How does a small helical protein hold on to a surface that is part grease and part polar loop? The site here, on an HNH nuclease domain-containing protein from Methanomicrobia, sets a helix rich in leucine and isoleucine beside loops that offer backbone groups and polar side chains. The binder is a 63-residue minibinder with two helices.

Target: MDKEAYKKTLNKQKRNRKTSLCCVICGEDDPDVIEMHHPYGRNNSDQVQPLCKNCHSKITREQNKLSPKARSGNASPEQKRAFQIVSIGALLTELGTQLIDVGNEMMQNV

Starting binder: SNRRRMWKAAVSLLEEILEMLEKILEELDPSEEEERRSIAQTIELAEKALKVYEMLVEIMDRQ

Co-folded model of the target and the binder:
């Protein structure tokens, strides 16, 4: 396999992995905007979730209101718990927005 | 539309969130009454939201 054919194969494999994923909040599936992120903070969990850039920025906006120490591996147990709760709160807020949209959409059909 | 995939992702996300909230509730000191009440209320609401998303997925799977 020549060099150019090899590159094309690798790029296709990357695209296929991204097209099987969607944003866990809004369902966006354009692989160019999906990123794997630590929505609960790297200092709290190794778990990653696929988020589109828009939903990711909404989550990190709330997370970034906390001090750098609170977001770091040197955070106290209480600070790590608070960061985790803020992160969960941000995620639930976006899911709540999604449910409002679902309900409004269902009303259009009645 | 990615509606089916979106609702399945919400189920998985809510299951994760519930697991984490239950751990937080276990870790809180009994004297932290306001925090414990807020977490417990959030668990209850998240469980109801989870059931809604599960219903939506089931409806889509029957179509």
């Amino acid at each position: 396999m020549d060099k150019e054919a090899y590159k094309k194969t690798l790029n296709k494999q990357k695209r296929n992995r991204k097209t099987s994923l969607c944003c866990v909040i809004c369902g966006e599936d354009d692989p160019d905007v999906i990123e794997m992120h630590h929505p609960y903070g790297r200092n709290n969990s190794d778990q990653v979730q696929p988020l589109c850039k828009n939903c990711h920025s909404k989550i990190t906006r709330e997370q970034n209101k906390l001090s750098p120490k609170a977001r770091s591996g040197n955070a106290s147990p209480e600070q790590k718990r608070a960061f985790q709760i803020v992160s969960i709160g941000a995620l639930l807020t976006e899911l709540g927005t999604q449910l409002i949209d679902v309900g409004n959409e269902m009303m259009q059909n009645v | 539309s990615n509606r089916r995939r979106m609702w399945k992702a919400a189920v998985s996300l809510l299951e994760e969130i519930l697991e984490m909230l239950e751990k937080i509730l276990e870790e809180l000191d009994p004297s932290e009454e306001e925090e414990r009440r807020s977490i417990a209320q959030t668990i209850e609401l998240a469980e109801k939201a989870l059931k809604v998303y599960e219903m939506l997925v089931e409806i889509m799977d029957r179509q």

Every structure and outcome below is computed, and none is measured. Each step edits the binder and is compared with the baseline, the best design so far.

## Step 1: Y53F

The binder's Y53 hydrogen-bonds to the target's Q98 and L95 backbone, and rests against Q98 and L99. Should we expect Y53F to leave binding intact, or change it?

The prediction is a change for the worse. The ring keeps its neighbours, but both hydrogen bonds go with the hydroxyl, which probably explains the loss.

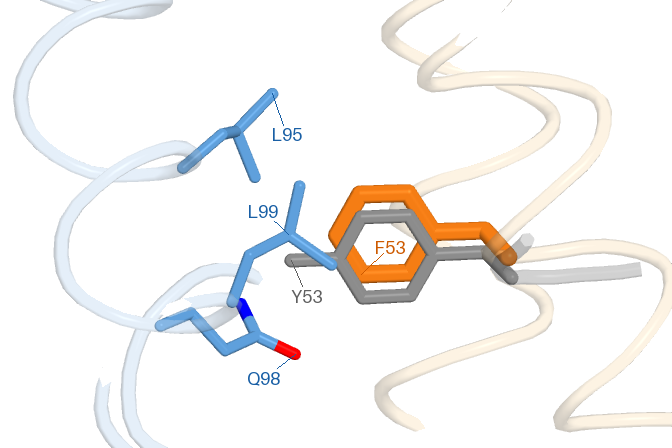
Y53F beside the target's L95, Q98 and L99, with the old side chain gray, the new one orange and target residues blue. Only one of the repeated predictions is pictured each time, with dashes for its possible hydrogen bonds; the text follows the consensus of the predictions, so the two can differ.

## Step 2: M6W+E16Q

The binder's M6 lies against the target's I25, C26, G27 and Q98, while its E16 hydrogen-bonds to the target's Y40 and Q49. Does M6W+E16Q hold the target more firmly?

No, less firmly in the model. W6 adds a hydrogen bond to the target's I25 backbone and Q16 keeps the old bonds, but the binder's Y53 loses the target's Q98. This step cannot separate the edits.

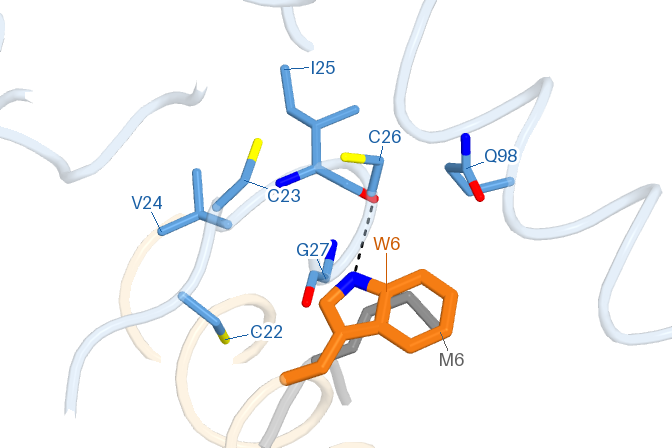
M6W beside the target's C22–G27 loop and Q98.

## Step 3: A49L

The binder's A49 only grazes the target's L99. Is A49L expected to enhance affinity or reduce it?

It is expected to do neither. The leucine reaches L99, while the binder's N2 loses its hydrogen bond to the target's D29, so the changes may cancel. The starting design remains the baseline.

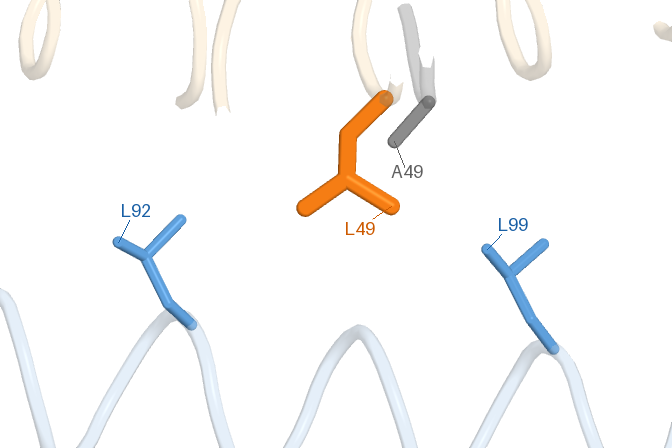
A49L near the target's L92 and L99.

## Step 4: W7Y+M20I

The binder's W7 brushes the target's Q98 and V102, and its M20 sits against the target's Y40, Q84 and I88. Is W7Y+M20I a gain, a loss or a wash?

It is a predicted gain, and both edits enter the baseline. Y7 settles against V102, I20 keeps Y40 and I88, and the binder's I17 now reaches I88 too. A snugger hydrophobic fit is plausible, though neither edit can claim the credit.

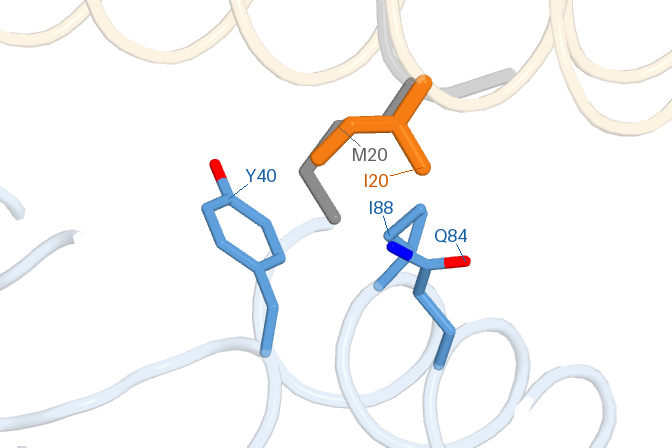
M20I among the target's Y40, Q84 and I88.

## Step 5: M6W

The binder's M6 now touches the target's C26, G27 and Q98. Is M6W alone expected to increase affinity?

Yes, an increase is expected, and W6 is kept. The indole covers the target's I25 and hydrogen-bonds to its backbone, while the binder's R5 gains a bond to the target's S20 backbone. A broad ring with a donor seems to suit this loop, which casts suspicion on E16Q in step 2. The binder's Y53, meanwhile, loses its bond to the target's L95.

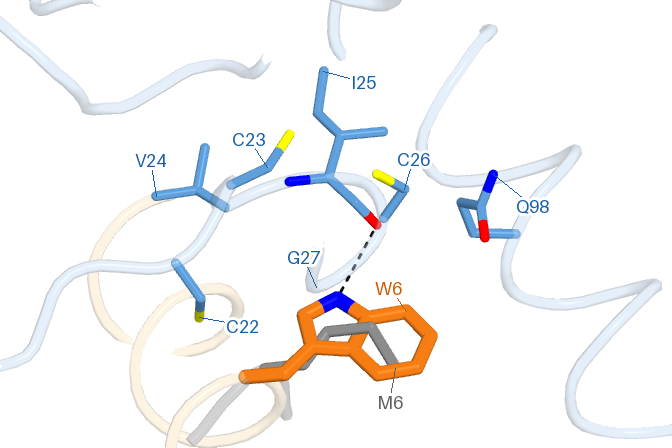
M6W against the target's C22–G27 loop and Q98.

## Step 6: L21Y+E32K

The binder's L21 touches the target's I88, and its E32 has no lasting partner. In the model, does L21Y+E32K tighten or loosen the complex?

It loosens it greatly. Y21 still meets I88 and K32 stays unengaged, but the binder's I39 loses the target's I85. The ring may be too bulky here, although the charge reversal could also matter.

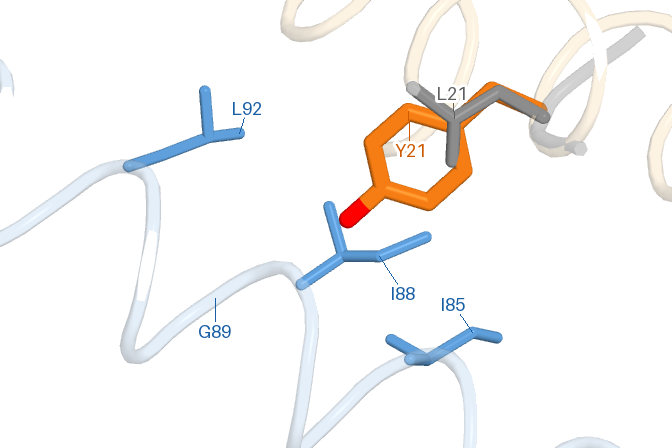
L21Y near the target's I85, I88, G89 and L92.

## Step 7: L14A+I20V+E27R

The binder's L14 touches the target's L95, its I20 meets Y40 and I88, and its E27 skims R81. Should we expect L14A+I20V+E27R to leave binding intact?

No, predicted binding is far worse. V20 keeps its partners, but neither A14 nor R27 holds a target contact. Uncovering L95 is a likely cost, and a positive charge near the target's R81 may add to it.

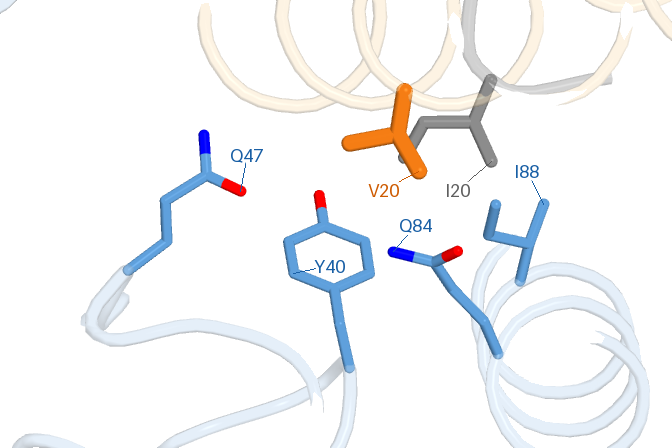
I20V near the target's Y40, Q47, Q84 and I88.

## Step 8: R3N+I17Y+E32W

The binder's R3 forms a salt bridge with the target's E105, its I17 nestles among Y40, I88 and L91, and its E32 remains free. Is the target bound more firmly after R3N+I17Y+E32W?

No, far less firmly by prediction, and the model cannot place the binder reliably. With no trustworthy contacts, we can only suspect that tyrosine crowds the pocket or that the salt bridge is missed.

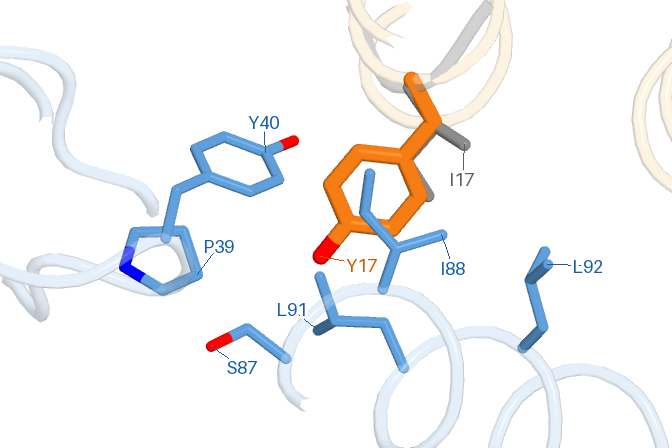
I17Y, laid onto the baseline's pose, among the target's P39, Y40, S87, I88, L91 and L92.

## Step 9: R5M+L14A

The binder's R5 bonds to the target's S20 backbone and pairs with D29, while its L14 covers the target's L95. Is R5M+L14A expected to enhance or reduce affinity?

A reduction is expected. M5 touches the target's S20 and C22 but cannot replace the polar bonds, and A14 again falls short of L95. Either loss could be responsible.

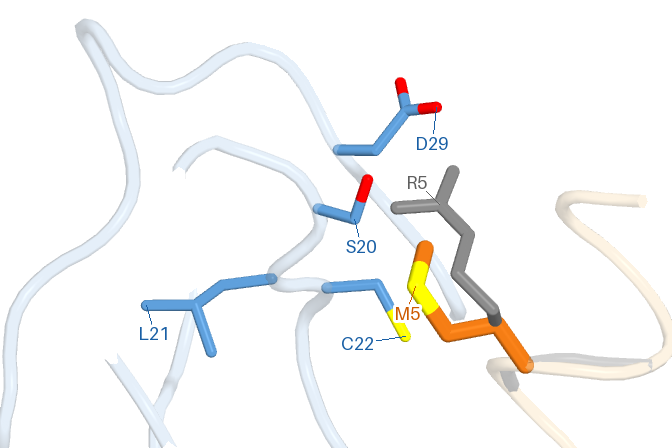
R5M near the target's S20, L21, C22 and D29.

## Step 10: L21Q+A49R

The binder's L21 contacts the target's I88, and its A49 hardly reaches L99. Is L21Q+A49R a gain, a loss or a wash?

The model calls it a wash, so the baseline stands. Q21 still touches I88, R49 bonds to the target's L92 backbone, and the binder's E35 pairs with the target's R81. Hydrophobic contacts lost by the binder's I20 and I24 may offset these additions.

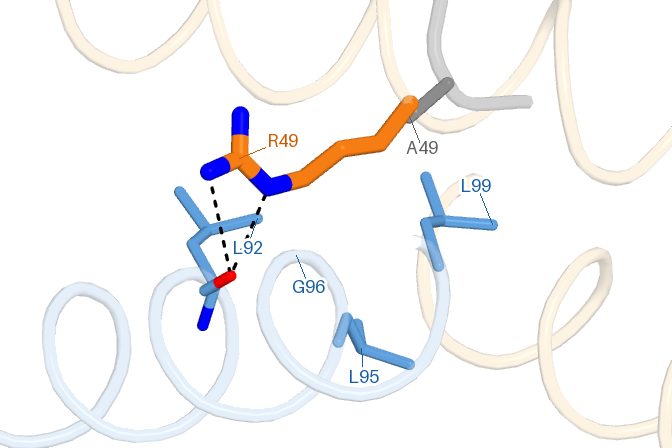
A49R near the target's L92, L95, G96 and L99.

## Step 11: E16Q

The binder's E16 hydrogen-bonds to the target's Y40 and Q49. Is E16Q alone expected to increase affinity?

No, a decrease is expected. Glutamine keeps those bonds and adds contact with the target's Q47, so the contacts do not explain it. The negative charge may matter, perhaps because the target's R17 is nearby.

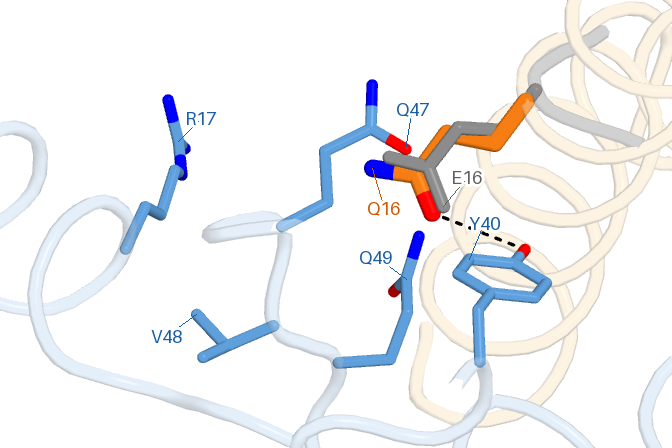
E16Q near the target's R17, Y40, Q47, V48 and Q49.

## Step 12: V52G

The binder's V52 is at the fringe of the target's L99. Does V52G tighten or loosen the modelled complex?

It does neither, and is not kept. Glycine is equally peripheral, and the binder's Y53 regains its bond to the target's L95 backbone. The valine apparently contributes little.

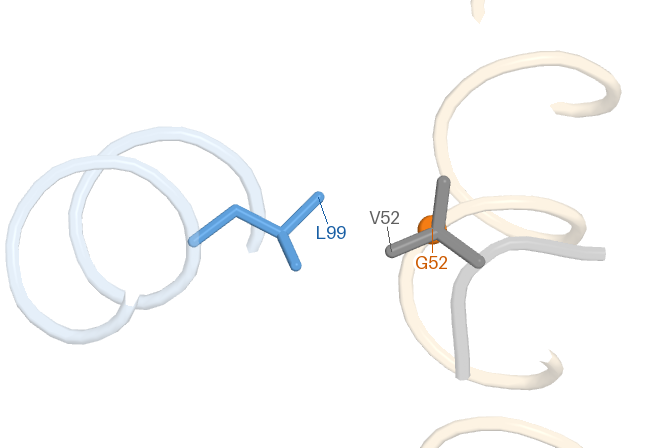
V52G near the target's L99.

## Step 13: E22Y+V52G+Y53F

The binder's E22 has no regular target partner, its V52 grazes the target's L99, and its Y53 rests on L99 without hydrogen bonds. Should we expect E22Y+V52G+Y53F to change binding?

Yes, the predicted change is for the better, and all three edits are kept. F53 touches both L95 and L99, while Y22 and G52 offer little or no contact. Elsewhere, the binder's W6 reaches the target's V102 and its A46 reaches L92. Unlike in step 1, the hydroxyl has no bonds to lose, which may make its removal affordable, but no edit's share is isolated.

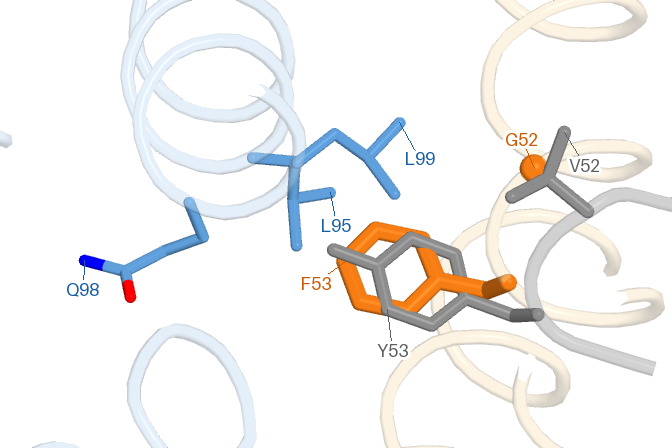
Y53F and V52G near the target's L95, Q98 and L99.

## Step 14: L45Y

The binder's L45 makes glancing contact with the target's L92. Does L45Y hold the target more firmly?

No, about as firmly in the model, so leucine stays. The ring does settle against L92, but extra contact at this edge seems to buy little.

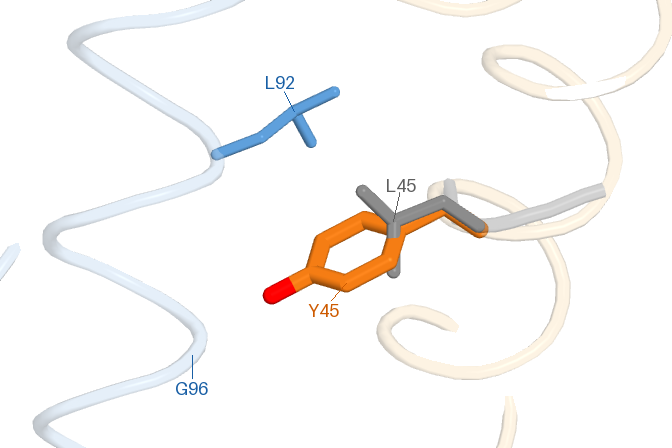
L45Y near the target's L92 and G96.

## Step 15: L13F+A49L

The binder's L13 touches the target's V24 and Q49, and its A49 still just brushes L99. Is L13F+A49L expected to enhance or reduce affinity?

It is expected to enhance it, and both edits join the baseline. F13 extends to the target's P39, L91 and L95, bridging loops and helix, while L49 meets L92 and L95. A49L alone was neutral, which points toward F13, but that was on a different baseline.

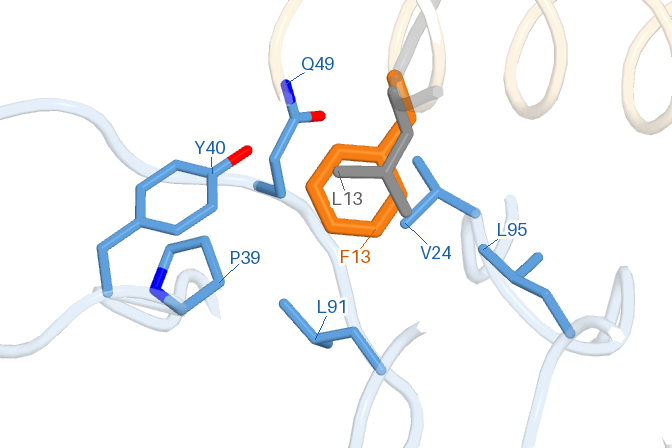
L13F among the target's V24, P39, Y40, Q49, L91 and L95.

## Step 16: W6F+L49I

The binder's W6 bonds to the target's I25 backbone and stretches to Q98 and V102, while its L49 touches L92 and L95. Is W6F+L49I a gain, a loss or a wash?

It is a computed wash, and the baseline stands. F6 gives up the bond and the helix contacts but meets the target's C22 and V24, and I49 adds G96 and L99. Broader nonpolar contact may compensate.

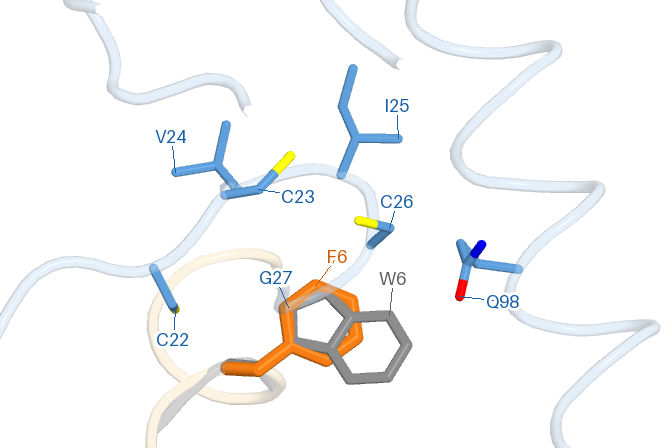
W6F beside the target's C22–G27 loop and Q98.

## What the target asks for

The best design comes from step 15 and carries M6W+W7Y+L13F+M20I+E22Y+A49L+V52G+Y53F. Its interface is modelled with confidence, and it is predicted to bind far better than the start.

Final binder: SNRRRWYKAAVSFLEEILEILYKILEELDPSEEEERRSIAQTIELAEKLLKGFEMLVEIMDRQ

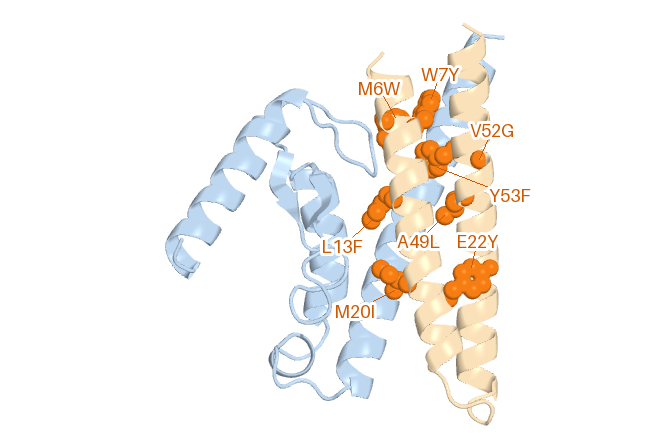
The final complex, with the target pale blue, the binder pale orange and side chains that differ from the start as orange spheres.

The predictions favor a hydrophobic face along the target's helix from I85 to V102. The binder's L14, I17, I20 and L21 form its core, with L49 and F53 covering the target's L92, L95 and L99. Aromatic rings suit binder position 6, against the target's I25–G27 loop, and apparently position 13, between the loops and the helix. At binder position 53, a hydroxyl seems worth keeping only while it has partners.

Around that face, the predictions favor glutamate at binder position 16, facing the target's Y40 and Q49. They also lean toward keeping the binder's R3 and R5 opposite the target's E105 and D29. Avoid E16Q, and be wary of alanine at binder position 14 or tyrosine at 17 or 21, though those appear only in combination with other edits.